The binder covers a largely hydrophobic surface of a DUF2577 domain-containing protein from Leuconostoc, formed by the target's N-terminal helix, several strands and their flanking loops. It is an 89-residue minibinder that meets this surface with two helices.

Target: MAGEKLIDFIMQRHGNSSEYADIIFGIVSSINPLTIQVGDKLTLPSELLILGQNVSKRKIKIDGKSVEVDQSLNTKDSVAMIRMDGGQTFFVLEKTS

Starting binder: SLSKEDARELIVELRNVVESLRNHVNPLKEAEEPDQDMVRRVLAVIRFFIIVAEEVLAEVSPSLKEERRELEEIIRELEELRREAEALQ

The predicted pose of the binder on its target:
């Protein structure tokens, strides 16, 4: 599975909360705007999300057409994210299902 | 230390991260007034992955010369992205 080794590496070395970086999992709850649900009570707004290439592999502009960075995400997709910046920035690494 | 296979998998994954970050930085560079919240967030991601890439390099045996060279290249690319993003602030 793509990204699994990087996730494992980060989890083993950054599980210490003093660095404020850890792996967190969520489910895409909407696409326009992009939101990701974490657990029962937290919905991450699109402003906090930075999408990695593993959720979009294609070039995003073709002949004047703009394809959104998050086009490969669909509602109900499960994702692994890196929570960083004191919980204010989430890098969406890859889909987990 | 990391096996050759593990190091190579991490290199592939880190290159995907570099490409992801390039795809975030380039539009910000082209914007007339780049969104400063987005610049700050992209910088946070870049700085985190520089740390990760350096940690990976530290765990790669000196005998794995090609893998070490590739990781050093990844780190240089991340540092370039950081400087490009810092210039937008």
């Amino acid at each position: 599975m793509a990204g699994e080794k990087l996730i494992d590496f980060i989890m083993q070395r950054h599980g210490n909360s003093s660095e404020y970086a850890d792996i967190i999992f969520g489910i895409v709850s909407s696409i326009n705007p992009l939101t990701i649900q974490v657990g029962d009570k937290l919905t991450l707004p699109s402003e906090l999300l930075i999408l990695g290439q593993n959720v979009s592999k294609r070039k995003i502009k073709i002949d004047g057409k703009s394809v959104e960075v998050d086009q490969s995400l669909n509602t109900k997709d499960s994702v692994a994210m890196i929570r960083m910046d004191g919980g204010q920035t989430f890098f969406v690494l890859e889909k987990t299902s | 230390s990391l096996s050759k296979e593990d190091a190579r998998e991490l290199i592939v994954e880190l290159r995907n991260v570099v490409e992801s970050l390039r795809n975030h930085v380039n539009p910000l560079k082209e914007a007339e007034e780049p969104d400063q919240d987005m610049v700050r967030r992209v910088l946070a991601v870049i700085r985190f992955f520089i740390i990760v890439a350096e940690e990976v390099l530290a765990e790669v045996s000196p005998s794995l010369k090609e893998e070490r060279r590739e990781l050093e290249e990844i780190i240089r690319e991340l540092e370039e992205l950081r400087r490009e993003a810092e210039a937008l602030q």

All structures and effects on binding here are computed estimates, not measurements. Each trial mutates the reference, meaning the best binder so far. When mutations come together, none can be credited or blamed alone.

Trial 1, A44→I/F48→I/E55→F, is predicted to reduce affinity sharply. In the reference, these helix 2 residues touch the target's D85, its hydrophobic patch at I10, A21, I82 and M84, and its F9 and H14, respectively. Losing the ring or crowding the other sites could hurt, but the variant has no reliable pose to inspect.

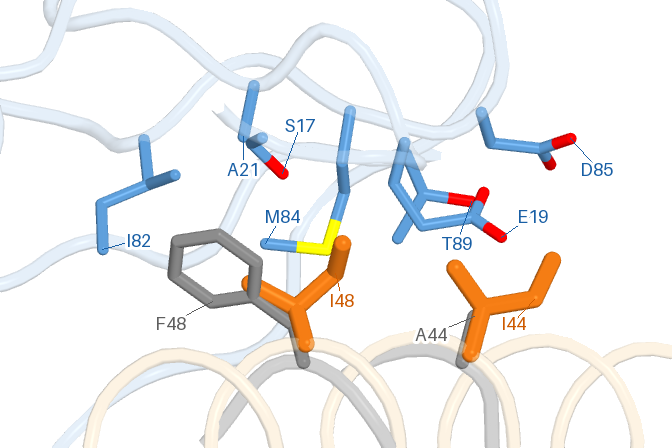
F48→I and A44→I near target A21, I82, M84 and D85, with old side chains gray, new ones orange and target residues blue. In every panel, a dashed line is a polar contact in that particular model; the text counts only contacts that most of the models share.

Trial 2, E13→A/E55→A, outperforms the reference in predicted binding. On helix 1, A13 gives up a hydrogen bond to the target's L6 backbone and contact with G3 and K5, resting instead on A2 and L6. A55 keeps target F9 but loses the hydrogen bond to H14. Small nonpolar groups may suit this greasy helix better than carboxylates, which are costly to desolvate. This becomes the reference.

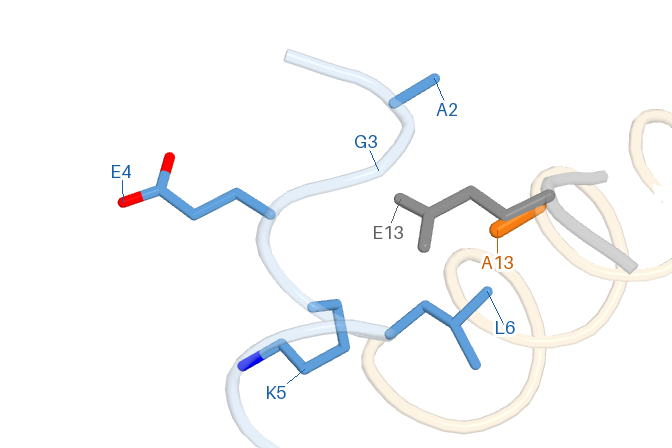
E13→A beside target A2, G3, K5 and L6.

With D6→E/N16→K/R41→I in trial 3, the reference is expected to remain much the better binder. No dependable pose emerges. Binder D6 had a salt bridge to target K5, N16 touched Q53, and R41 hydrogen-bonded to the backbone of E47 and Q88, something an isoleucine side chain cannot do.

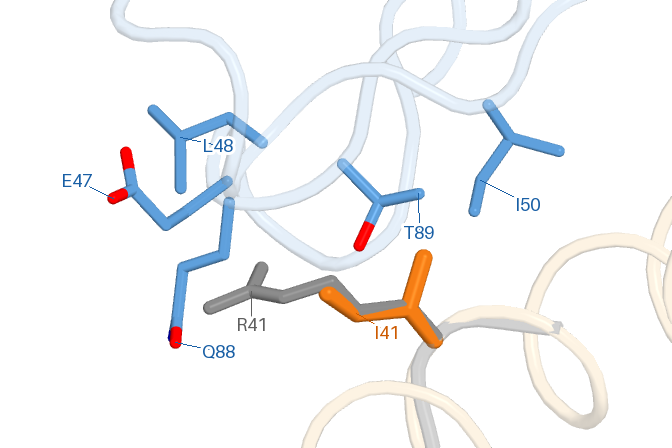
R41→I, laid onto the earlier pose, near target E47, I50 and Q88.

Trial 4, V45→A/L64→R, is modelled as roughly affinity-neutral. A45 keeps target M84 but no longer reaches I50 or F91, and binder R41 loses its bond to target Q88. Loop position 64 has no lasting contact either way. The contacts don't explain why these losses cost so little. The reference stays.

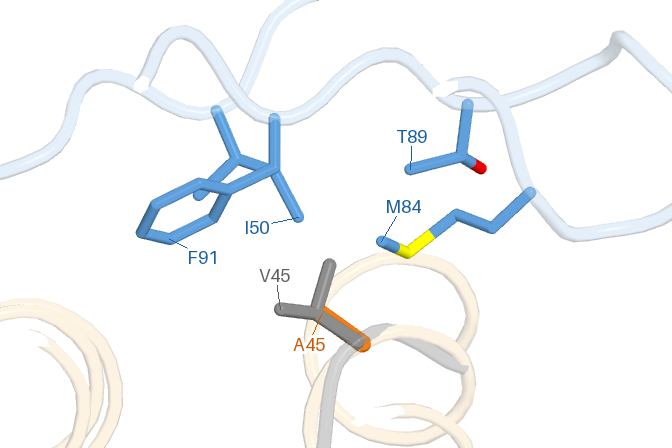
V45→A among target I50, M84 and F91.

Trial 5, S20→E/F48→Y, falls far short of the reference in predicted binding. E20 lies along the target's L51, G52 and Q53, losing serine's contact with F91 and hydrogen bond to the Q53 backbone. Y48 keeps target I10, I82 and M84 but drops A21. A long, charged side chain may fit poorly where serine sat close against the backbone.

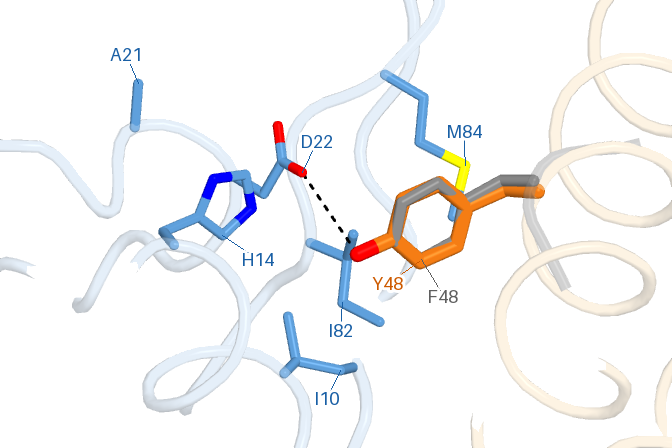
F48→Y near target I10, A21, I82 and M84.

Given V42→A/E59→M in trial 6, the reference should stay ahead in computed affinity. V42 only grazed target I50, and A42 loses that touch. M59 still leans on target F9 but cannot form the salt bridge to R13, a plausible source of the drop.

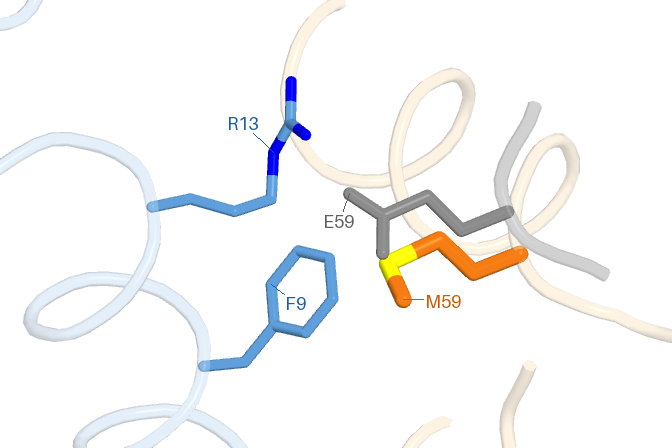
E59→M beside target F9 and R13.

Trial 7, R40→N/V45→M, brings a large predicted loss of affinity. N40 forfeits the salt bridge to target D85. M45 keeps target M84 and F91 but trades I50 for I82, while binder R41 loses its hold on target E47, I50 and Q88. The longer methionine may disturb its neighbours just as the charge pair disappears.

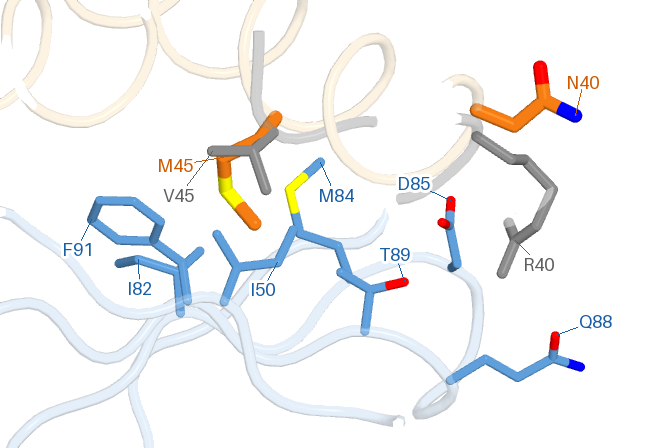
V45→M and R40→N near target I50, I82, M84, D85 and F91.

Trial 8, E19→K/V45→P/F48→L, badly underperforms the reference in modelled binding. K19 touches target Q53 without glutamate's hydrogen bond, P45 loses I50, and L48 loses I10 and M84. Leucine offers less surface than an aromatic ring, and proline probably strains helix 2.

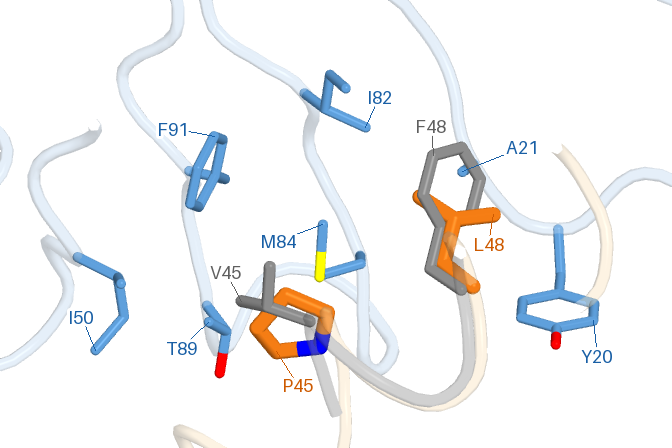
F48→L and V45→P near target A21, I50, I82, M84 and F91.

If E9→M/L10→A/N16→S goes in, as in trial 9, the reference is predicted to bind far better. Binder E9 lay against target K5, L10 against K5, L6 and F9, and N16 against Q53. Shrinking the leucine could leave a hydrophobic gap, though no trustworthy pose is available to check.

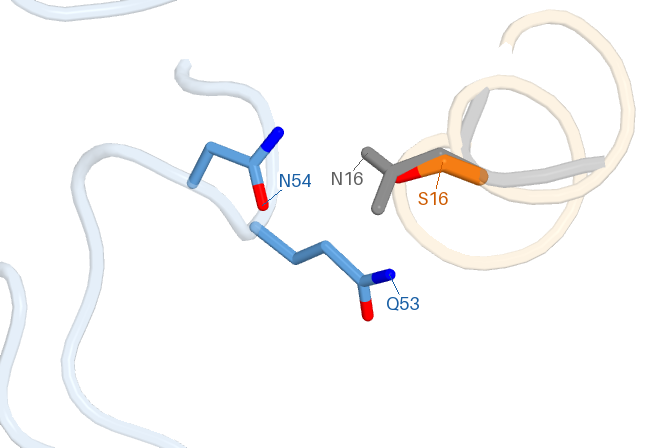
N16→S, laid onto the earlier pose, beside target Q53 and N54.

Trial 10, R41→K/F49→H, is computed to be strongly affinity-reducing. K41 keeps the bond to the target's E47 backbone and touches I50 and T89, but loses the bond to Q88. H49 retains target F91 but not I82. Lysine may be unable to bridge backbone sites as arginine's broad guanidinium does, and histidine is rather polar for this patch.

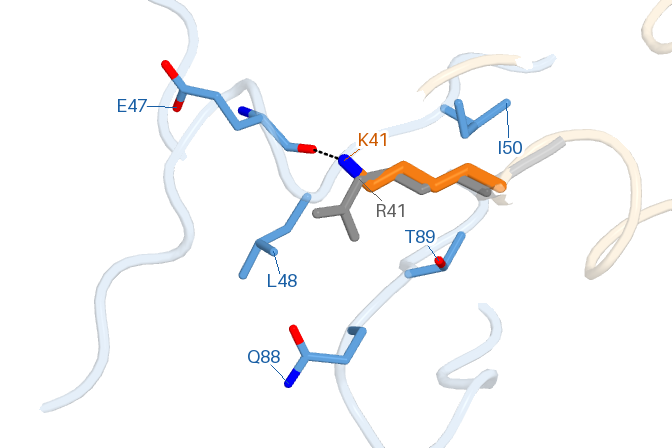
R41→K near target E47, I50, Q88 and T89.

Trial 11, L2→F/V45→R/E59→Y, trails the reference by a wide margin in predicted binding. The pose is too uncertain to read. Binder L2 only brushed target F9, but arginine would bring charge among the target's I50, M84 and F91, and tyrosine cannot replace the salt bridge to R13.

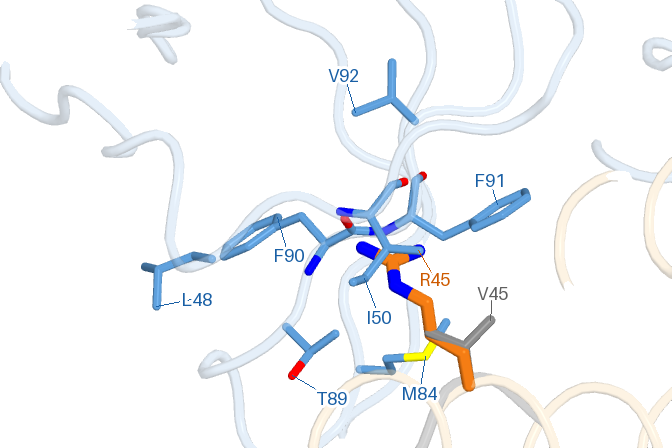
V45→R, laid onto the earlier pose, among target I50, M84 and F91.

With D6→Y/L14→Y/N16→H in trial 12, the reference keeps a large expected lead. These helix 1 positions previously paired with target K5, grazed L6 and touched Q53, respectively. The rings may be too bulky, but without a credible pose that is a guess.

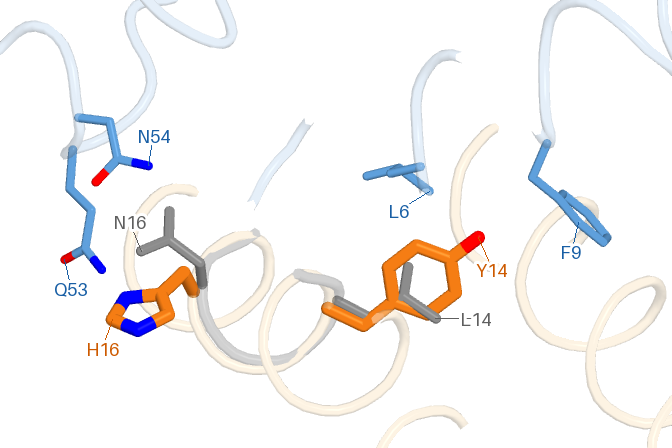
N16→H and L14→Y, laid onto the earlier pose, near target L6, F9, Q53 and N54.

Trial 13, N16→S/N23→G/F48→Y, is predicted to enhance affinity. S16 hydrogen-bonds to target Q53 and N54, where asparagine merely rested on Q53. G23 gives up only a faint touch of Q53, and Y48 keeps target I82 and M84 while losing I10 and A21. The new bonds may drive the gain. F48→Y and N16→S each appeared in a failed trial, so their companions there, such as S20→E and L10→A, now look more suspect. This becomes the reference.

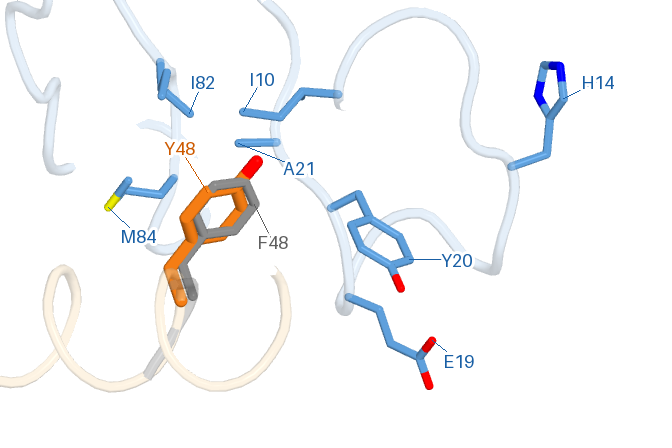
F48→Y near target I10, A21, I82 and M84.

Trial 14, S20→T/H24→Y/R40→M, underperforms the reference in computed binding. T20 and Y24 preserve their predecessors' contacts, including bonds to the target's Q53 and L51 backbone. However, M40 loses the salt bridge to target D85, and binder S16 loses its bonds to target Q53 and N54. Either loss could account for the decline.

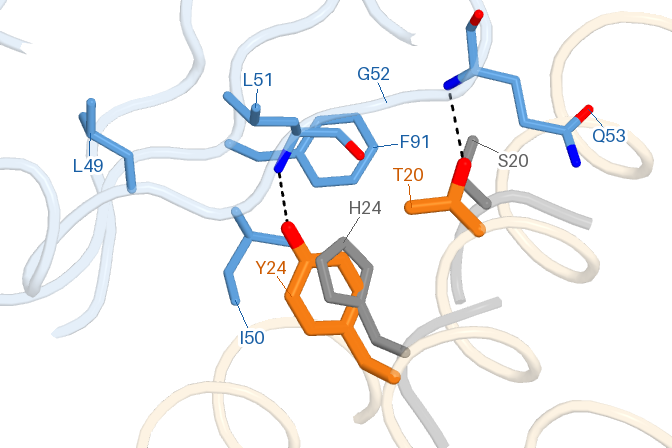
S20→T and H24→Y near target I50, L51, G52, Q53 and F91.

Given L10→K/Y48→Q in trial 15, the reference should remain far stronger in predicted affinity. K10 keeps target F9 but loses K5 and L6, and may be repelled by K5. Q48 keeps target M84 and swaps I82 for A21. Both put polar groups on hydrophobic surface, which likely costs packing.

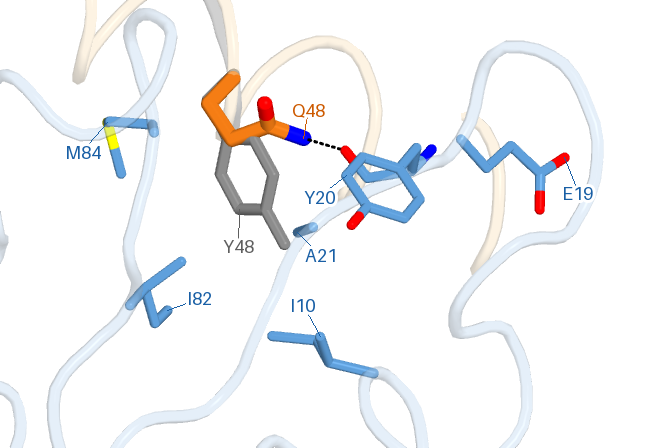
Y48→Q near target A21, I82 and M84.

Trial 16, L2→M/D6→T, is modelled as about affinity-neutral. M2 gains contact with target F9, while T6 loses the salt bridge and scarcely reaches K5. The effects may cancel, or both may be minor. The reference stays.

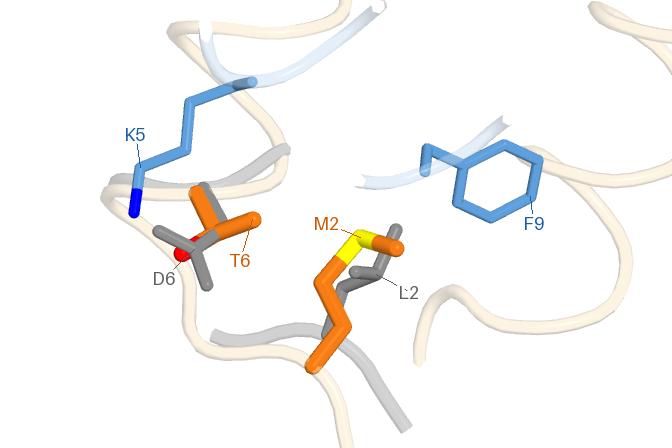
D6→T and L2→M beside target K5 and F9.

The best design is that of trial 13, carrying E13→A/N16→S/N23→G/F48→Y/E55→A. It has a confidently modelled interface and is predicted to bind far better than the start.

Final binder: SLSKEDARELIVALRSVVESLRGHVNPLKEAEEPDQDMVRRVLAVIRYFIIVAEAVLAEVSPSLKEERRELEEIIRELEELRREAEALQ

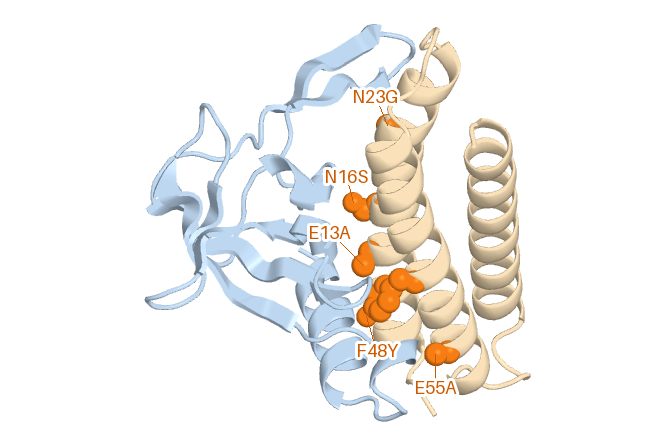
The whole final complex, with the target pale blue, the binder pale orange and side chains that differ from the start as orange spheres.

For this target, the predictions favor a hydrophobic centre with polar anchors around it. Binder L10 covers the target's L6 and F9, with alanines at 13 and 55 along the same target helix. A compact nonpolar residue at 45 and aromatics at 48 and 49 cover the target's I50, I82, M84 and F91.

Around these, the predictions favor serines at binder 16 and 20 for the target's Q53 and N54, H24 for its L51 backbone, R41 for its E47 and Q88 backbone, and the salt bridges from R40 to target D85 and E59 to target R13. Binder positions 2, 6 and 64 look more forgiving. Avoid charge or proline in the hydrophobic centre, shrinking L10, removing the ring at 48, or replacing R40, R41 or E59, bearing in mind that each warning comes from mutations tested in combination.